# Reshaping a minibinder against a CoA-binding domain protein

The target is a CoA-binding domain-containing protein from Bacteroidota, or possibly one domain of it.

Target sequence: MTETFKSQINNNQIDSYHKNKKTVVIGASAKPIRYSYSAVSNLKKKGYPVEAIGLRKDLIGDVEIQTGRPLIKGTHTVTIYVGPKNQSGFYDYIINELQPKRIIFNPGTENDEFEALARGKGIEVLVGCTLVMLASDSF

Starting binder, a helical design of 67 residues: MSRREALEEFARRKSPPQRAALRRFFEVYGEPPDPDFIRQAVGQLAELIGLSPADRDELLRIMLARR

Predicted structure:
Amino acid sequence: MTETFKSQINNNQIDSYHKNKKTVVIGASAKPIRYSYSAVSNLKKKGYPVEAIGLRKDLIGDVEIQTGRPLIKGTHTVTIYVGPKNQSGFYDYIINELQPKRIIFNPGTENDEFEALARGKGIEVLVGCTLVMLASDSF
Amino acid sequence: MSRREALEEFARRKSPPQRAALRRFFEVYGEPPDPDFIRQAVGQLAELIGLSPADRDELLRIMLARR
Repeated sequence: MTETFKSQINNNQIDSYHKNKKTVVIGASAKPIRYSYSAVSNLKKKGYPVEAIGLRKDLIGDVEIQTGRPLIKGTHTVTIYVGPKNQSGFYDYIINELQPKRIIFNPGTENDEFEALARGKGIEVLVGCTLVMLASDSF
Repeated sequence: MSRREALEEFARRKSPPQRAALRRFFEVYGEPPDPDFIRQAVGQLAELIGLSPADRDELLRIMLARR
């Protein structure tokens, strides 16, 4: 990203922007071939605070994959890497405990029911690829 | 010519900001392609970085080609 260095006077805003976008990855995997692995790794590399939740406790670099429904404060973004059939157990946790400003449904995770529930609570719903947003600096 | 070489040649012909975004994208999506996922990802990328429809279609062709 060239704008970060060219925008030295805006450095505090850029740091606050990343700091203010704490991201929880739902369906994280320690297998490098998985898109959720790449999402956690790239979020960390770009300086976003990132938490990872998955089925198995493990590591992605220095990021721990947490299991269950851990208490996580200050969530701005939730990005979904579980299929719609596996999402219903997360509805209450994401909407009422994490309370993100937005939820990103990656390709193959689209879920009309969850999207409607989230929108009904004032949560922004994005349908698209998190890794493309990170690659294009539009996250 | 390999897919990786073709992707880099494609990126080399784009503007500096487009090229940077493409190279970051290739680090994640270069192999192996899931065709439906790649079509959605490339479509989204093309809109976000301003690739023409012709460039988007060329990128798709390269990424979906068999080696």

The starting site includes the target's Tyr35, Pro107, Cys129 and Val132, a largely nonpolar surface facing binder helices 2 and 3. All structures and binding changes here come from computation rather than laboratory measurement. Each variant is built on, and compared with, the best design so far, called the baseline.

## Ala21Leu, Arg24Trp and Ile49Leu

Q: Binder Arg24 forms a salt bridge with target Asp137 and a hydrogen bond to the Ala135 backbone, while binder Ala21 and Ile49 graze target Ser136. Say we put leucine in place of Ala21, tryptophan in place of Arg24 and leucine in place of Ile49. Gain, loss, or no real change in predicted binding?

A: Loss. The variant cannot be placed reliably. Losing arginine's polar contacts may contribute, but the substitutions cannot be judged separately.

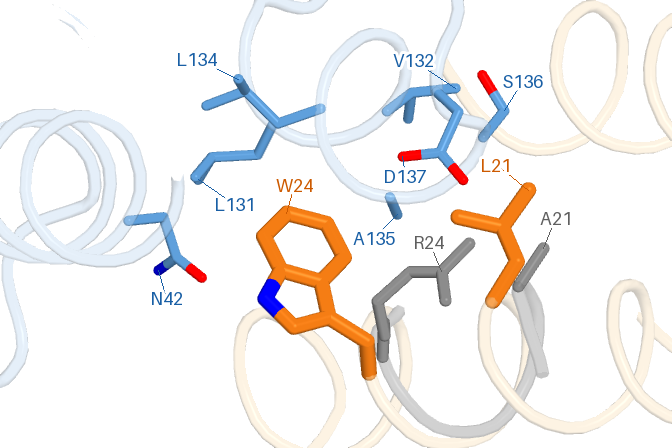
Arg24Trp and Ala21Leu overlaid on the earlier pose, with old side chains gray, new ones orange and target residues, including Ala135 and Asp137, blue. The close-ups each come from a single predicted structure, whose polar contacts are dashed; a bond that most other predictions lack is treated as absent in the text.

## Arg24Glu, Gln44Ile and Leu60Ile

Q: Besides Arg24's salt bridge, the binder has a hydrogen bond from Gln44 to the backbone of target Cys129; its Leu60 makes no lasting contact. How does a variant fare with glutamate in place of Arg24 and isoleucine in place of both Gln44 and Leu60?

A: It is predicted to fare worse, with no dependable pose. Glutamate could repel target Asp137, and isoleucine's side chain cannot hydrogen-bond.

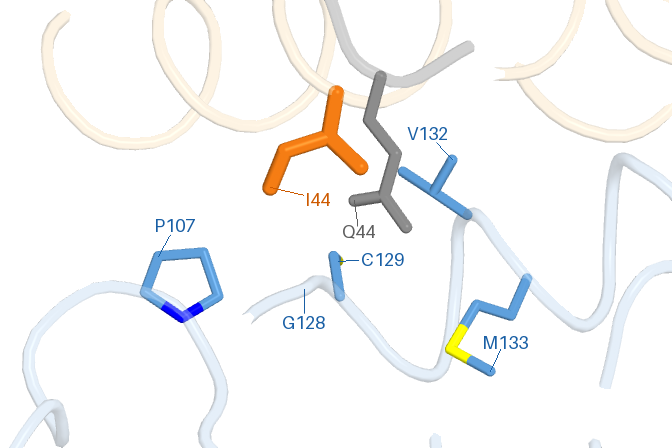
Gln44Ile beside target Gly128, Cys129 and Val132.

## Val28Asn

Q: Val28, on binder helix 2, brushes target Ser38 and Asn42. What does asparagine in place of Val28 do to the modelled strength of the complex?

A: Strengthens it, and Asn28 joins the baseline. It has no consistent target partner here, so contacts leave the gain unexplained.

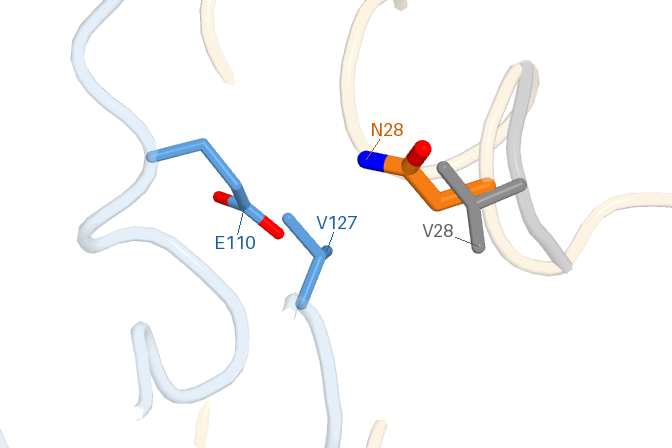
Val28Asn near target Glu110 and Val127, with the old binder overlaid on the new pose.

## Phe37Val

Q: Phe37, on binder helix 3, rests against target Cys129. Say we put valine in place of Phe37. Gain, loss, or no real change?

A: A large predicted gain, which is carried forward. Val37 only grazes target Val132, and the binder shifts. Removing the ring probably lets the helices settle differently.

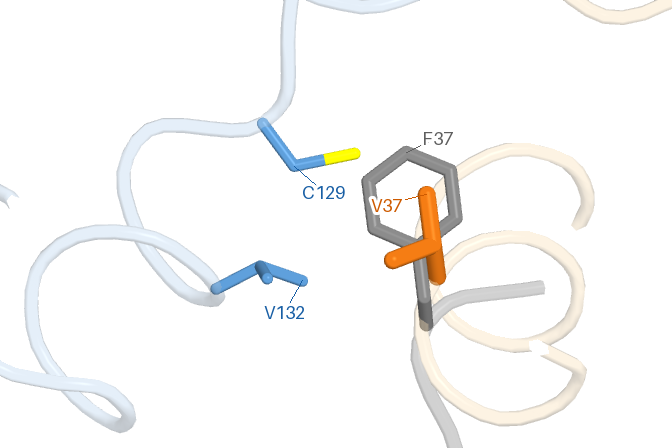
Phe37Val beside target Cys129 and Val132.

## Ala20Glu, Ala21Ser and Pro32Ser

Q: Binder Ala20 and Ala21, on helix 2, and Pro32, in a loop, lack stable target contacts. How does a variant fare with glutamate in place of Ala20 and serine in place of both Ala21 and Pro32?

A: Better in the prediction, so it becomes the baseline. Ser21 brushes target Gly108, and Glu20 lies near the target's like-charged Asp112. Binder Arg23 and Arg24 gain salt bridges to target Asp112 and Glu115, respectively. These may explain the improvement, though no single substitution can claim it.

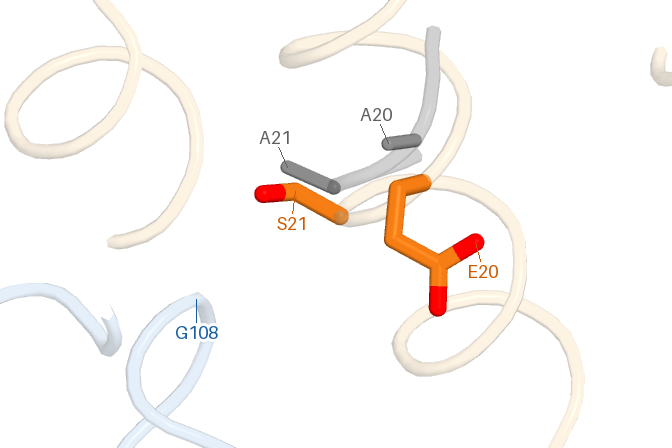
Ala20Glu and Ala21Ser with target Gly108.

## Val37Tyr and Leu48Ile

Q: On binder helix 3, Val37 grazes target Val132, while Leu48 lies against target Val82, Gly83, Gly108 and Thr109. What do tyrosine in place of Val37 and isoleucine in place of Leu48 do to the complex?

A: They are predicted to strengthen it, and both are kept. Tyr37 meets target Cys129 and Val132; Ile48 meets target Tyr81, Gly108 and Thr109. Either may improve the fit. An aromatic ring at position 37 is evidently acceptable now that the pose has shifted.

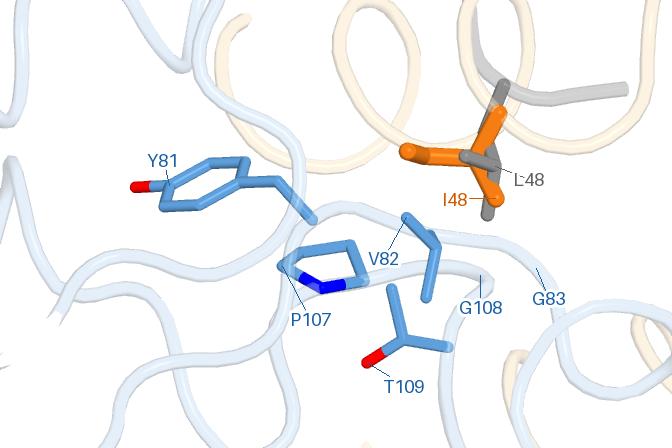
Leu48Ile among target Tyr81, Gly108 and Thr109.

## Pro17Lys and Gln40Arg

Q: Binder Pro17, on helix 2, has no regular partner, while Gln40, on helix 3, contacts target Val132. Say we put lysine in place of Pro17 and arginine in place of Gln40. Gain, loss, or no real change?

A: A predicted loss. Lys17 reaches target Lys85, but Arg40 merely skims target Tyr35, Leu131, Val132 and Ala135. Looser packing, or lysine meeting lysine, could be responsible.

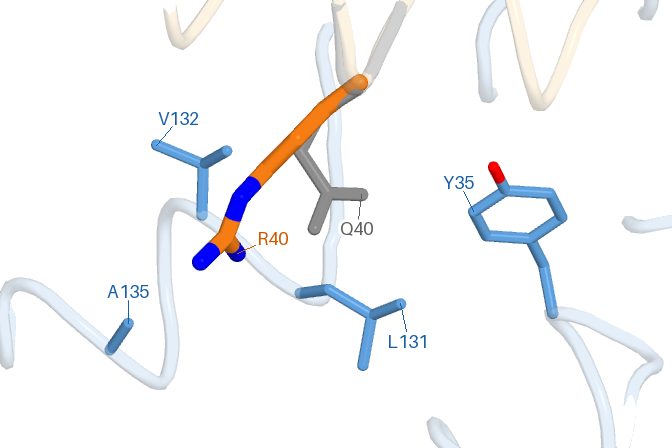
Gln40Arg near target Tyr35, Leu131, Val132 and Ala135.

## Tyr29Phe and Gln40Arg

Q: Binder Tyr29, on helix 2, leans on target Pro107, as binder Gln40 does on target Val132. How does a variant fare with phenylalanine in place of Tyr29 and arginine in place of Gln40?

A: Worse, as computed. Phe29 moves to target Tyr35, Cys129, Leu131 and Val132, while Arg40 contacts target Pro107 and forms a salt bridge with Glu110. These appealing contacts apparently fail to make up for the arrangement they replace.

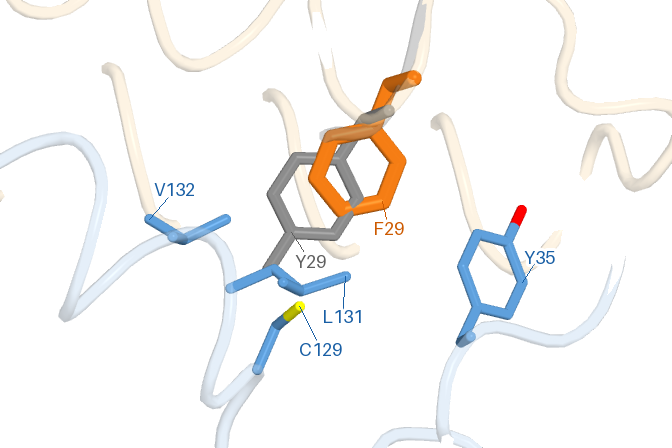
Tyr29Phe near target Tyr35 and Leu131, with the old binder overlaid on the new pose.

## Tyr29Phe

Q: With binder Tyr29 against target Pro107, what does phenylalanine in place of Tyr29 do on its own to the complex's predicted strength?

A: Weakens it. Phe29 contacts target Pro107, Val127 and Gly128, and binder Leu45 also settles against that proline. Only a hydroxyl is removed, which suggests it matters, although the contacts do not show why.

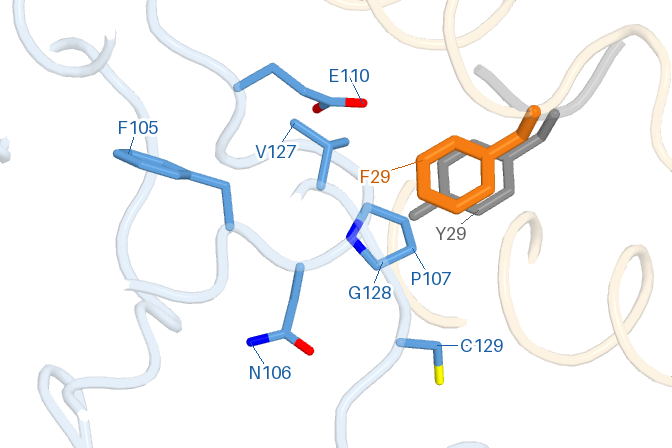
Tyr29Phe beside target Pro107, Val127 and Gly128.

## Pro17Lys, Tyr29Phe and Gly43Ala

Q: In the binder, Pro17 lacks a stable contact, Tyr29 meets target Pro107, and helix 3's Gly43 grazes target Tyr35. Say we put lysine in place of Pro17, phenylalanine in place of Tyr29 and alanine in place of Gly43. Gain, loss, or no real change?

A: A large predicted loss. The pose changes, with Phe29 against target Tyr35, Cys129, Leu131 and Val132, and neither Lys17 nor Ala43 engaged. The rearrangement may be the cost.

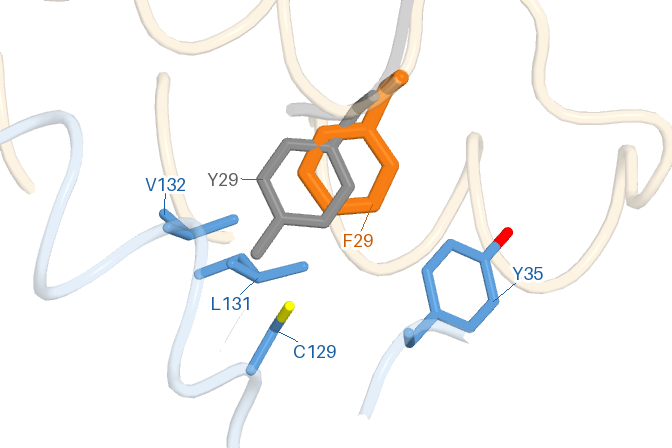
Tyr29Phe near target Cys129 and Val132, with the old binder overlaid on the new pose.

## Ser15Thr

Q: Ser15 sits in a binder loop without a lasting target contact. How does threonine in place of Ser15 fare against the baseline?

A: About equally in the prediction, so serine stays. Thr15 also finds no partner, presumably leaving its extra methyl group little to do.

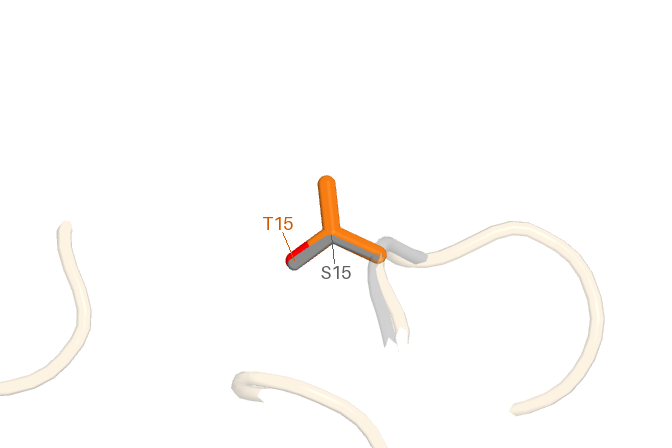
Ser15Thr, with no target residue close enough to draw.

## Tyr29Phe, Gln40Arg and Glu47Arg

Q: Binder Tyr29 and Gln40 contact target Pro107 and Val132, respectively. Glu47, on binder helix 3, forms a salt bridge with target Arg34 and a hydrogen bond to the Tyr35 backbone. What do phenylalanine in place of Tyr29 and arginine in place of both Gln40 and Glu47 do to predicted binding?

A: Nothing notable, and the baseline stands. In a different pose, Arg47 disengages, Phe29 joins the patch around target Leu131, and Arg40 pairs with target Glu110. This arrangement may compensate for the lost contacts.

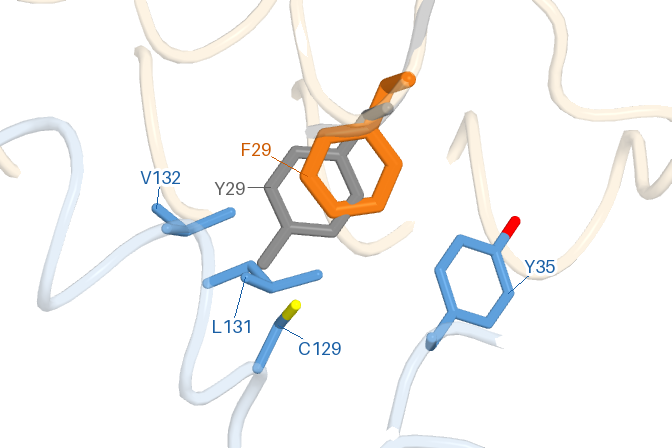
Tyr29Phe near target Tyr35 and Val132, with the old binder overlaid on the new pose.

## Glu20Lys, Arg23His and Leu45Val

Q: Target Asp112 lies near binder Glu20 and pairs with binder Arg23; helix 3's Leu45 brushes target Pro107 and Gly108. Say we put lysine in place of Glu20, histidine in place of Arg23 and valine in place of Leu45. Gain, loss, or no real change?

A: No real change is predicted, and none is kept. Lys20 and His23 lack steady partners, while Val45 sits against target Pro107 and Gly108. Reduced repulsion and closer packing may offset the missing salt bridge.

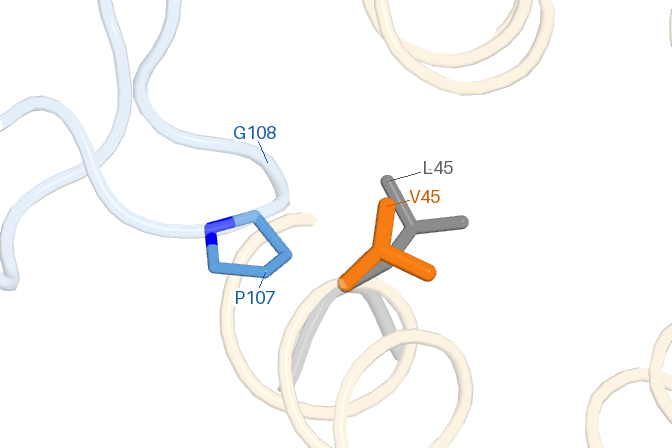
Leu45Val beside target Pro107 and Gly108.

## Glu31Asp

Q: Binder loop residue Glu31 has no consistent target contact. How does aspartate in place of Glu31 fare?

A: About equally, as modelled, so glutamate remains. Asp31 keeps the charge and is likewise unengaged, which probably explains the tie.

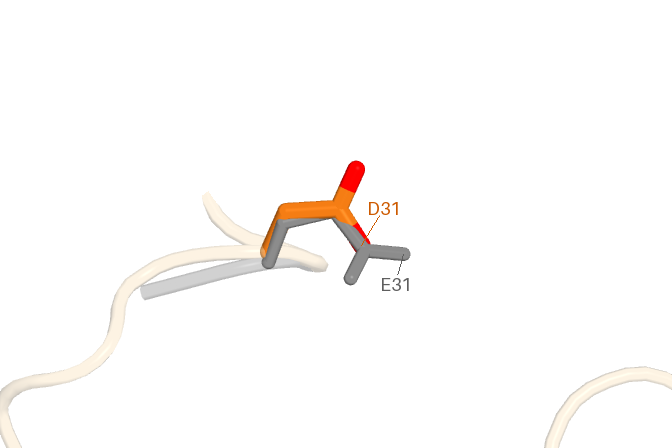
Glu31Asp, with no target residue within drawing range.

## Arg12Ala

Q: Arg12, on binder helix 1, has no regular target partner. What does alanine in place of Arg12 do to the complex's computed strength?

A: Nothing notable, and arginine stays. Ala12 has no partner either, so this position seems to contribute little to the interface.

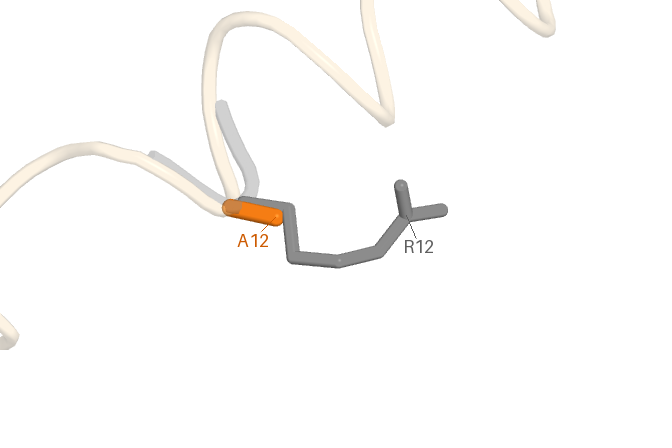
Arg12Ala, with no target residue near enough to show.

## Ser21Val

Q: Binder Ser21 lightly touches target Pro84 and Gly108. Say we put valine in place of Ser21. Gain, loss, or no real change?

A: A large predicted loss. Val21 holds no contact, and binder Gln40 parts from target Val132. A branched, nonpolar side chain may fit poorly beside these loops, disturbing packing farther away.

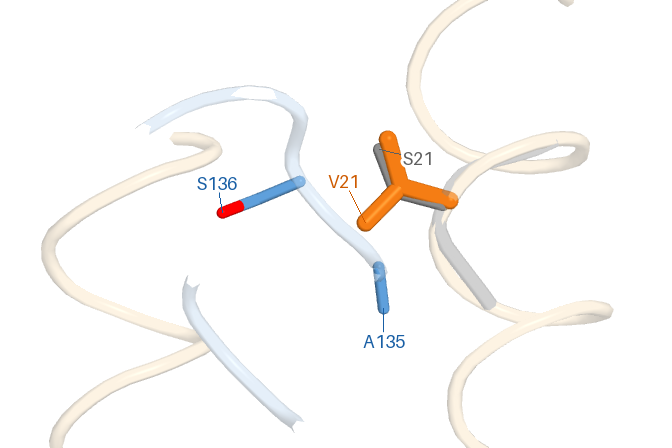
Ser21Val with target Ala135 and Ser136, the old binder overlaid on the new pose.

## Arg23Ser

Q: Binder Arg23 forms a salt bridge with target Asp112. How does serine in place of Arg23 fare?

A: It is predicted to fare worse. Ser23 disengages, and binder Arg24 loses its bridges to target Asp112 and Glu115. New hydrogen bonds to the target backbone, added packing by binder Leu45 and relief of Glu20's repulsion apparently cannot compensate. Since the His23 variant holds level, the wider loss of charge pairing may be what matters.

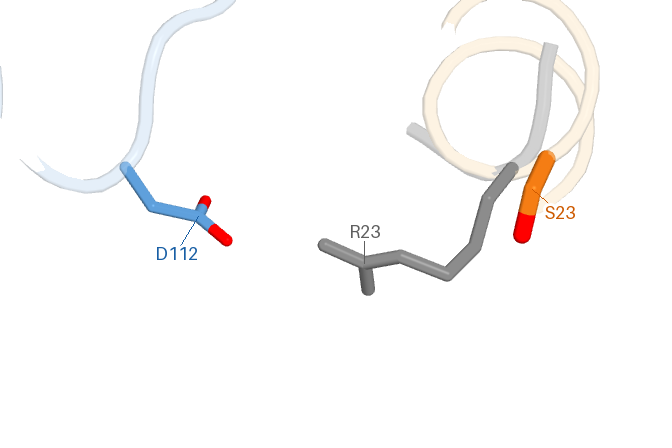
Arg23Ser with target Asp112.

## Ala41Pro, Gln44Val and Glu47Lys

Q: Along binder helix 3, Ala41 contacts target Pro107, Gln44 contacts target Tyr35 and Pro107, and Glu47 pairs with target Arg34. What do proline in place of Ala41, valine in place of Gln44 and lysine in place of Glu47 do to the complex?

A: They are predicted to weaken it greatly, leaving no trustworthy pose. Proline could distort the helix, valine could pack poorly, and lysine could repel target Arg34.

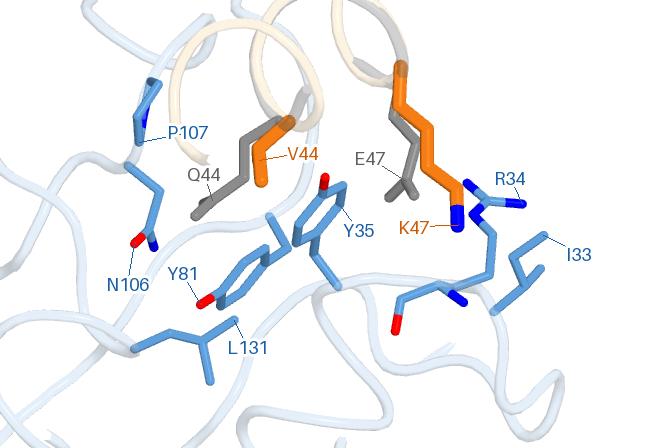
Gln44Val and Glu47Lys overlaid on the earlier pose, near target Arg34, Tyr35 and Pro107.

## Glu47Ile

Q: Binder Glu47 makes both packing and polar contacts with target Arg34 and Tyr35. Say we put isoleucine in place of Glu47. Gain, loss, or no real change?

A: A predicted loss. Ile47 keeps the packing but loses the salt bridge and backbone hydrogen bond, suggesting that polar chemistry matters here in this pose.

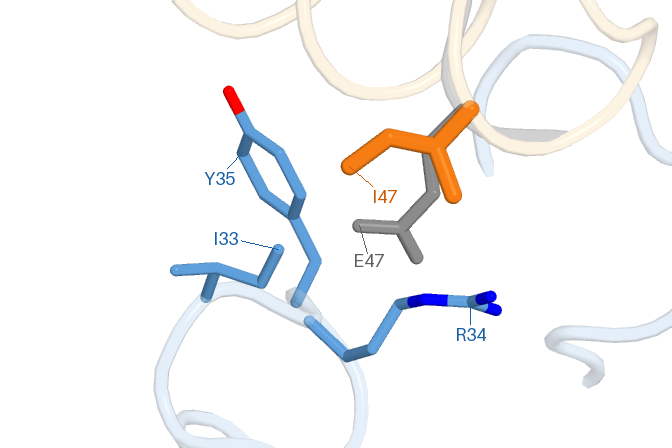
Glu47Ile beside target Ile33, Arg34 and Tyr35.

## What this target wants

The best design carries Ala20Glu, Ala21Ser, Val28Asn, Pro32Ser, Phe37Tyr (by way of valine) and Leu48Ile. It is predicted to bind far better than the start, with a confidently modelled interface.

Final sequence: MSRREALEEFARRKSPPQRESLRRFFENYGESPDPDYIRQAVGQLAEIIGLSPADRDELLRIMLARR

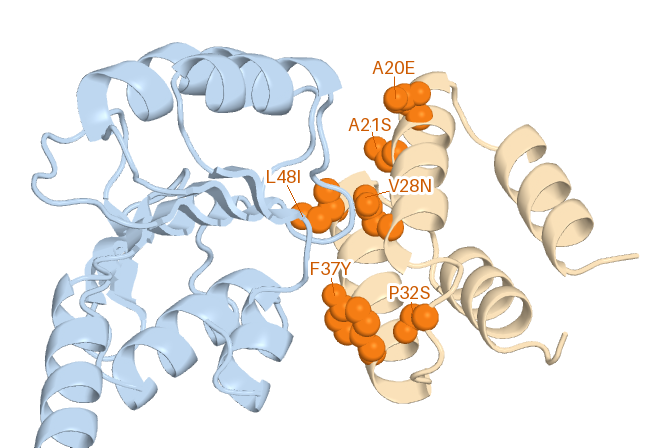
The final complex, with the target pale blue, the binder pale orange and side chains that differ from the start as orange spheres.

The predictions favor surrounding target Pro107 with binder Phe25, Tyr29, Ala41 and Gln44, with tyrosine preferred over phenylalanine at position 29. Around this core, binder Tyr37 and Gln40 cover target Val132, binder Asn28 meets target Val127, and the binder's nonpolar Ile48 fits against target Tyr81, Gly108 and Thr109.

They also favor complementary charges: binder Arg23 and Arg24 facing the acidic patch of target Asp112 and Glu115, and binder Glu47 facing target Arg34.

They disfavor valine for the small serine at binder position 21, serine at 23, isoleucine at 47 and, less certainly, proline within helix 3. The substitutions tried away from the interface, at binder positions 12, 15 and 31, make little predicted difference.